Antibody substitutions against arsenate reductase

The target is arsenate reductase (thioredoxin) from unclassified Flavobacteriales.

Target sequence: MKKIIFLCTGNSCRSQMAEGFARSILSNEISIIDSAGVKAEGVNPIAVKVMSEIGIDISRQESTEISSVDFNQFDLVVTVCDNAQRTCPIILNKKIIHKNIYDPALAKGNINNQLEIYRSVRNQIECFVKEILKNYLSLCQEIN

Starting antibody Fv, each chain numbered sequentially: VH: EVQLVESGGGLIQPGGSLRLSCAASGLTFSDNTISWVRQAPGKGLEWVSVIFYRGIIRYADSVKGRFTISRDNSKNTLYLQMNSLRAEDTAVYYCARGGGTPQSWGQGTLVTVSS VL: DIQMTQSPSSLSASVGDRVTITCQASQDILNSVNWYQQKPGKAPKLLIYDADSLDTGVPSRFSGSGSGTDFTFTISSLQPEDIATYYCQQTFTPEFTFGQGTRLEIK

All structures and binding changes described here are computational predictions, not experimental observations.

1. Problem: Heavy Phe52 in CDR-H2 rests against target Glu53, Ile54 and Gly55, while light Ser32 in CDR-L1 hydrogen-bonds to target Lys49. What does heavy F52N/light S32F do? Solution: It is predicted to destabilize the complex severely, and the starting design remains the current lead. No reliable binding arrangement emerges. Losing a ring at one site or crowding the other could be responsible.

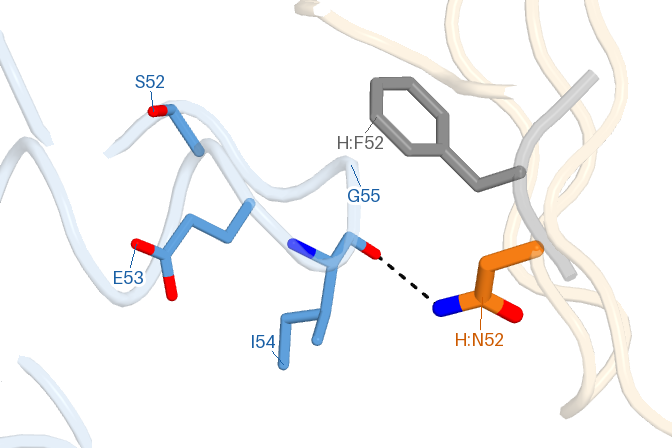
Heavy F52N near target Ser52 to Gly55, with the old side chain gray, the new one orange and the target blue. Throughout, dashed lines are the polar contacts of just the one model drawn; a bond that most other predictions lack is treated as absent in the text.

2. Problem: Light Asn31 in CDR-L1 lies against target Ile111. How does light N31I fare? Solution: Predicted binding diminishes sharply. Pairing two isoleucines sounds reasonable, but the antibody can no longer be placed with confidence, leaving no contacts to explain the loss.

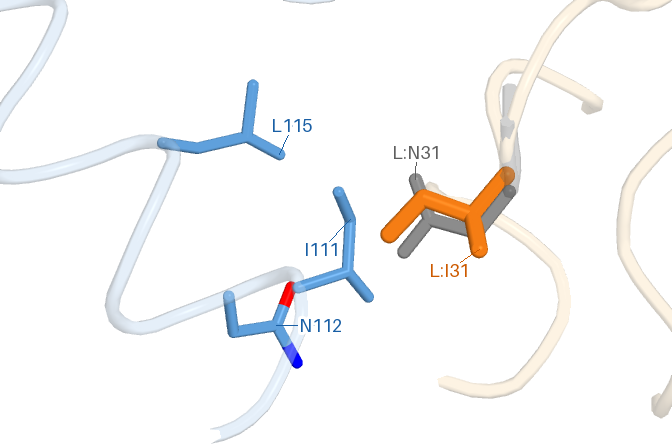
Light N31I beside target Ile111, Asn112 and Leu115.

3. Problem: Heavy Phe52 covers target Glu53 to Gly55, and light Asn31 meets target Ile111. What follows from heavy F52T/light N31W? Solution: The pair is predicted to be very harmful. Its position on the target is uncertain, and neither substitution can be blamed alone.

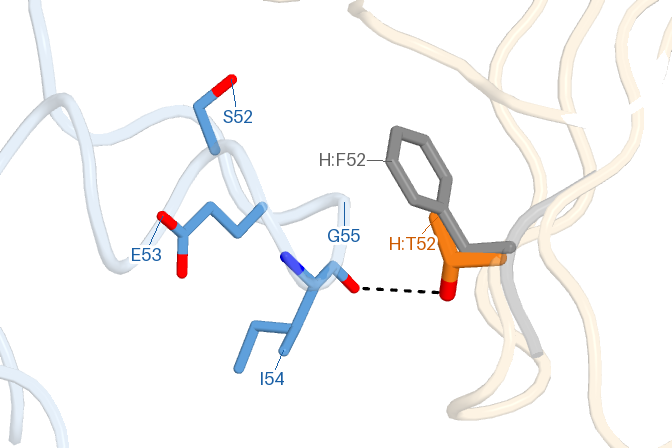
Heavy F52T beside target Ser52 to Gly55.

4. Problem: Heavy Arg58 in CDR-H2 hydrogen-bonds to the backbone of target Gly55. What happens with heavy R58H? Solution: This candidate is predicted to stabilize the complex and becomes the current lead. Histidine keeps the bond, light Thr93 trades contact with target Ser52 for a hydrogen bond to target Asp57, and heavy Arg54 is no longer near the similarly charged target Arg122. A shorter, less flexible side chain may make the same backbone bond at lower cost.

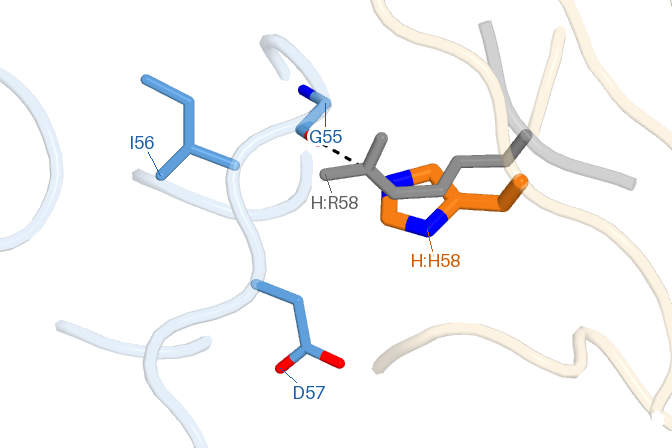
Heavy R58H with target Gly55, Ile56 and Asp57.

5. Problem: Heavy Pro102 in CDR-H3 has no lasting target contact, while light Thr93 in CDR-L3 bonds to target Asp57. What comes of heavy P102G/light T93L? Solution: The pair is predicted to boost binding, and both substitutions carry forward. Light Leu93 nestles against target Val48 and Asp57, heavy Gly102 stays out of contact, and heavy Arg54 again approaches target Arg122. Added packing or altered loop flexibility could explain the gain.

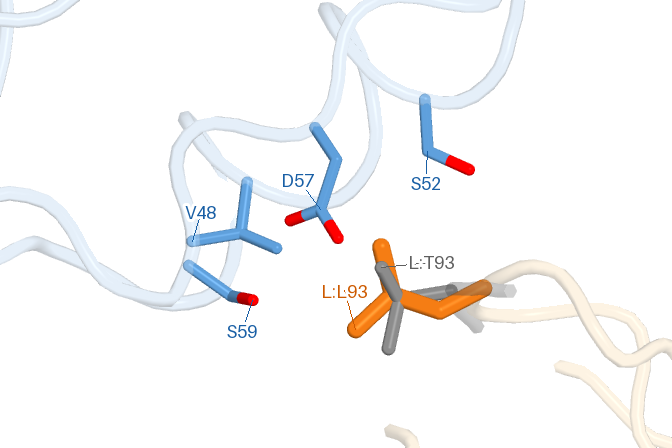
Light T93L among target Val48, Ser52, Asp57 and Ser59.

6. Problem: Light Thr91 in CDR-L3 bonds through its backbone to target Lys49. Heavy Gly98 and Gln103 in CDR-H3 and light Ser53 in CDR-L2 lack consistent target contacts. What does heavy G98L/heavy Q103S/light S53N/light T91H do? Solution: The set is predicted to be helpful and becomes the current lead. Light His91 keeps the backbone bond and adds another hydrogen bond to target Lys49, while the other new residues remain unengaged. Light Pro94 settles onto target Ser52, Gly55 and Asp57, although light Leu30 leaves target Ile111 and light Leu93 loosens from target Val48. Neutral histidine can accept a bond from lysine, a plausible contribution that this candidate does not isolate.

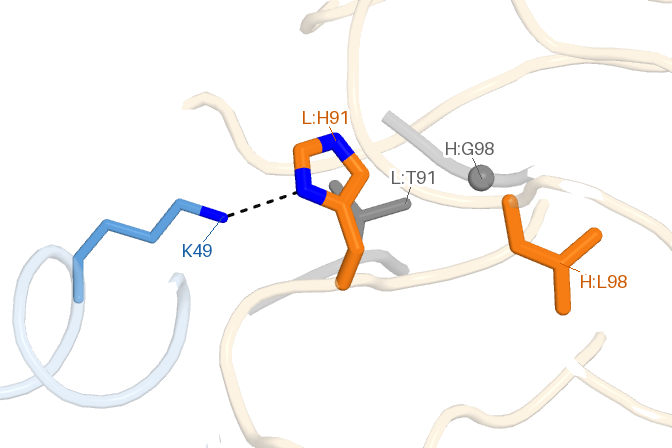
Light T91H and heavy G98L with target Lys49.

7. Problem: Light Leu93 now only grazes target Val48, Ser52, Asp57 and Ser59. What about light L93M? Solution: It is predicted to diminish binding, so leucine stays. Methionine presses against target Asp57 and Ser59, and light Asn31 gains contact with target Ile111, but light Pro94 loses its packing. The longer side chain may engage at its neighbor's expense.

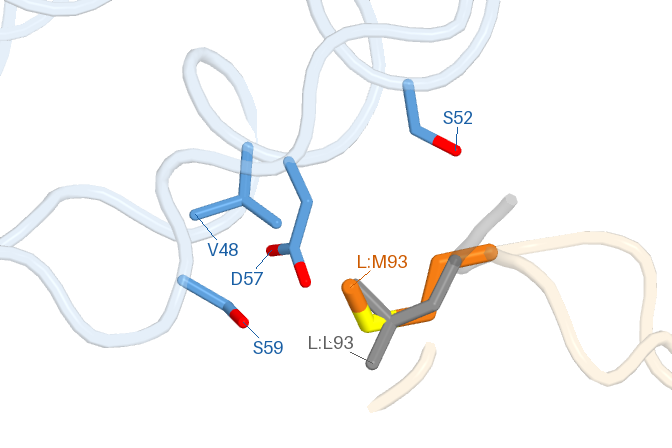
Light L93M among target Val48, Ser52, Asp57 and Ser59.

8. Problem: Heavy Phe52 still lies across target Glu53, Ile54 and Gly55. How does heavy F52W compare? Solution: It is predicted to be harmless but offers no clear gain and is not kept. Tryptophan covers the same residues, suggesting that either ring suits this stretch. Light Glu95 also comes near target Asp57, another negative charge.

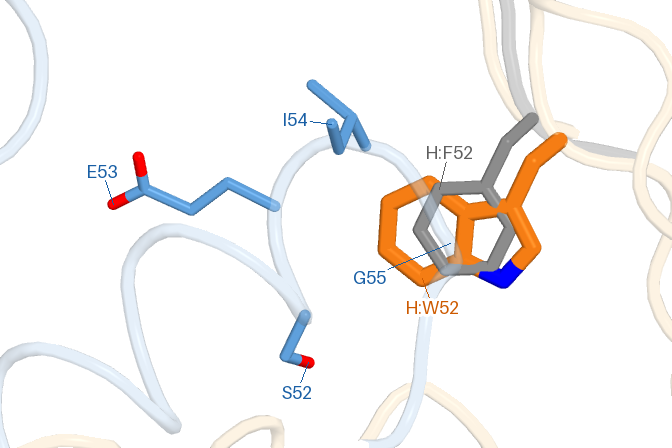
Heavy F52W alongside target Ser52 to Gly55.

9. Problem: Heavy Phe52 and His58 meet the target around Gly55. Light Leu30 in CDR-L1 touches target Pro45, Ile46 and Lys49, while light Phe92 in CDR-L3 touches target Pro45, Val48 and Lys49 and bonds to target Ser52. What does heavy F52Y/heavy H58F/light L30V/light F92L bring? Solution: Strong destabilization is predicted, and the set is dropped. Heavy Phe58 cannot make histidine's hydrogen bond, light Leu92 loses target Pro45, and light His91 loses its backbone bond to target Lys49. These losses may outweigh the gains, which include heavy Tyr52 bonding to the target Ser52 backbone and light Val30 reaching target Ile111.

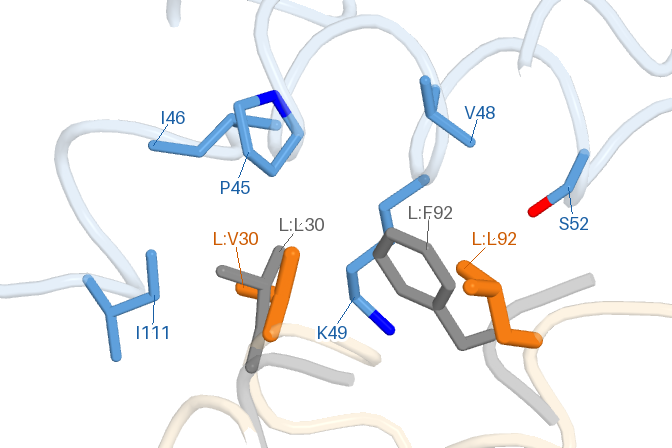
Light L30V/F92L with target Pro45, Ile46, Val48, Lys49, Ser52 and Ile111.

10. Problem: Heavy Thr33 in CDR-H1 has no regular target partner, and heavy Tyr53 in CDR-H2 leans on target Ile54. What is the effect of heavy T33I/Y53I? Solution: Predicted binding is about unchanged, and the current lead stands. Heavy Ile33 brushes target Glu53 while heavy Ile53 falls out of contact, hinting that the tyrosine contributes little.

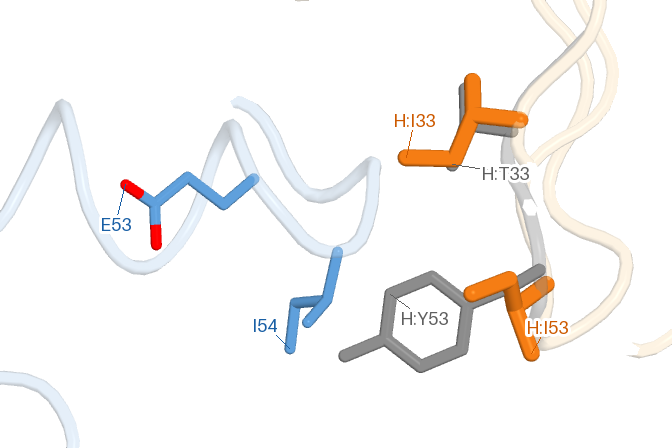
Heavy T33I/Y53I near target Glu53 and Ile54.

11. Problem: Heavy Tyr53 and Arg54 in CDR-H2 touch target Ile54, and the arginine forms a salt bridge with target Glu126 near target Arg122. Light Asp55 in CDR-L2 and Glu95 in CDR-L3 make no persistent contact. How does heavy Y53P/heavy R54Y/light D55E/light E95K fare? Solution: It is predicted to be neutral and is not adopted. Of the new residues, only heavy Tyr54 even skims the target, at Glu126 and Asn144. Relief from charge repulsion may offset the lost bridge and packing.

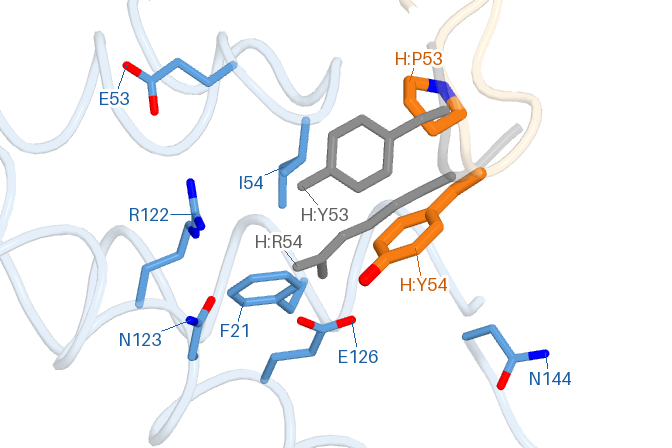
Heavy Y53P/R54Y with target residues including Ile54, Arg122, Glu126 and Asn144.

12. Problem: Heavy His58 bonds to the target Gly55 backbone. What changes with heavy H58Y? Solution: The substitution is predicted to be harmless, with no clear benefit, so histidine stays. Tyrosine rests on target Gly55 and bonds to its backbone and that of target Asp57. Keeping the original bond may matter more than adding another.

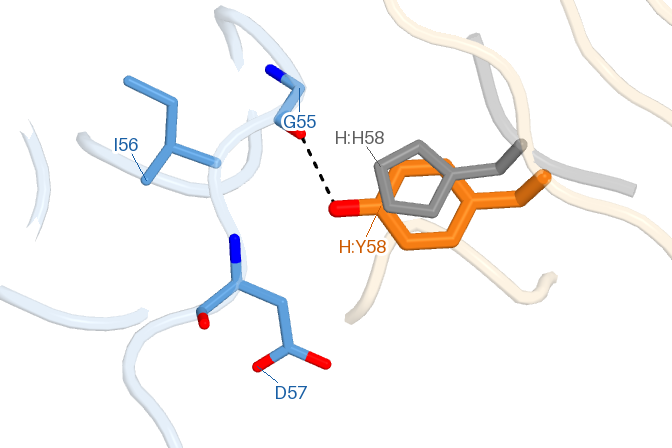
Heavy H58Y with target Gly55, Ile56 and Asp57.

13. Problem: Heavy Phe52 spans target Glu53 to Gly55, and light Pro94 in CDR-L3 sits against target Ser52, Gly55 and Asp57. What does heavy F52T/light P94M do? Solution: It is predicted to be harmful and is set aside. Heavy Thr52 touches only target Ile54, bonding to its backbone. Light Met94 meets target Ser52 and Glu53, bonding to the serine through its own backbone. Both positions give up target Gly55, which may be the cost.

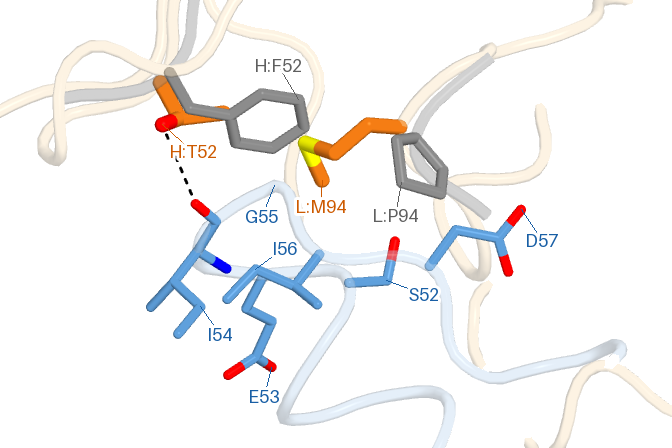
Light P94M and heavy F52T around target Ser52 to Asp57.

14. Problem: Light Ser32 bonds to target Lys49, and light Pro94 contacts target Ser52, Gly55 and Asp57. What results from light S32W/P94N? Solution: Binding is predicted to diminish greatly, and neither is kept. Light Trp32 lies against target Lys49, Ile111 and Leu115, but light Leu30 loses target Ile46 and Lys49. Light Asn94 bonds to the target Ser52 backbone and loses target Asp57, while heavy Arg54 gains a bond to target Asn123. The bulky ring may displace light Leu30, or removing proline may loosen CDR-L3.

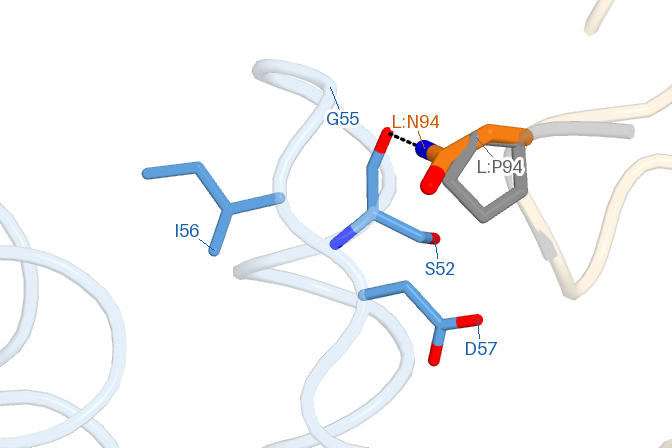
Light P94N beside target Ser52, Gly55, Ile56 and Asp57.

15. Problem: Light Ser32 and His91 both hydrogen-bond to target Lys49. How does light S32D/H91F compare? Solution: The pair is predicted to destabilize the complex, leaving the current lead in place. Light Asp32 forms a salt bridge with the lysine, but light Phe91 loses histidine's bonds and merely grazes target Ser52. The charge pair apparently cannot replace the hydrogen-bond network.

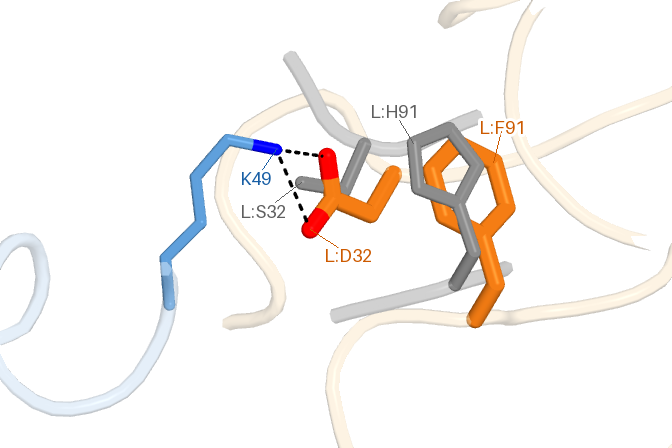
Light S32D/H91F around target Lys49.

16. Problem: Heavy Tyr53 and Arg54 touch target Ile54, with the arginine also near target Glu126 and Arg122. What about heavy Y53H/R54K? Solution: Predicted binding holds roughly level, and the current lead is retained. Both new residues touch target Ile54, and lysine keeps the salt bridge without approaching target Arg122. That repulsion may therefore be modest.

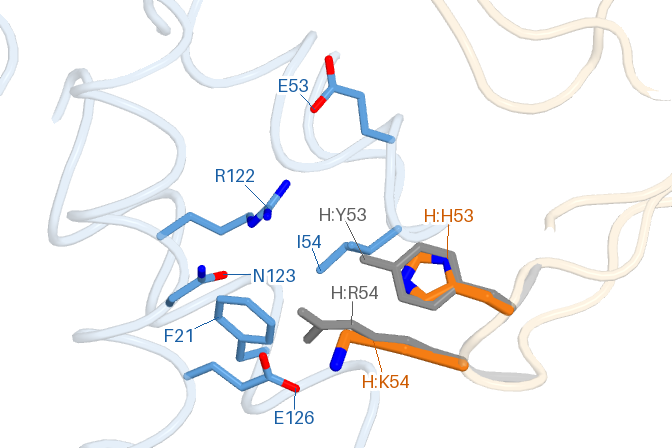
Heavy Y53H/R54K with target residues including Ile54, Arg122 and Glu126.

The best design overall is candidate 6, carrying heavy R58H/G98L/P102G/Q103S and light S53N/T91H/T93L. Together these are predicted to boost binding greatly over the start, with a confidently modelled interface.

Final sequence: VH: EVQLVESGGGLIQPGGSLRLSCAASGLTFSDNTISWVRQAPGKGLEWVSVIFYRGIIHYADSVKGRFTISRDNSKNTLYLQMNSLRAEDTAVYYCARLGGTGSSWGQGTLVTVSS VL: DIQMTQSPSSLSASVGDRVTITCQASQDILNSVNWYQQKPGKAPKLLIYDADNLDTGVPSRFSGSGSGTDFTFTISSLQPEDIATYYCQQHFLPEFTFGQGTRLEIK

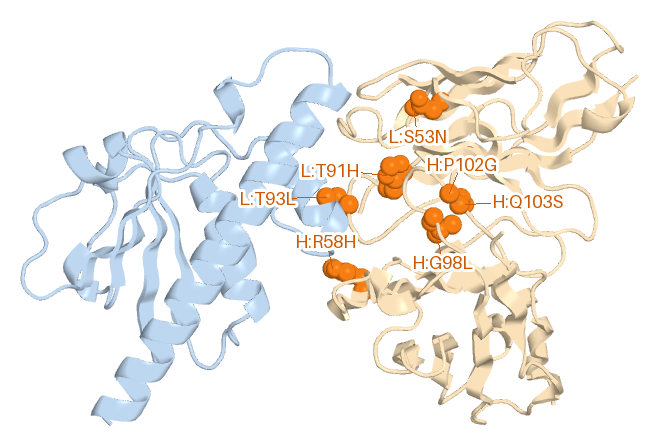
The final complex, with the target pale blue, the antibody pale orange and side chains that differ from the start as orange spheres.

The predictions favor a binder that holds two neighboring patches. On the target helix carrying Lys49, they favor hydrogen-bonding partners for the lysine, a small Ser32 and a His91 on the light chain, flanked by hydrophobic light Leu30 and Phe92. Around the target's Gly55 loop, they favor phenylalanine or tryptophan at heavy 52, a hydrogen-bonding ring such as histidine or tyrosine at heavy 58, and compact light Pro94 next to Leu93. Heavy 53 and 54 tolerate varied chemistry.

The predictions argue against isoleucine at light 31 and methionine at light 93. Large aromatics at light 32, small polar residues at heavy 52, phenylalanine at heavy 58 or light 91, and replacements for light Pro94 also look unfavorable, though each appears only alongside other substitutions. A new contact is worth judging together with the neighboring contacts it disturbs.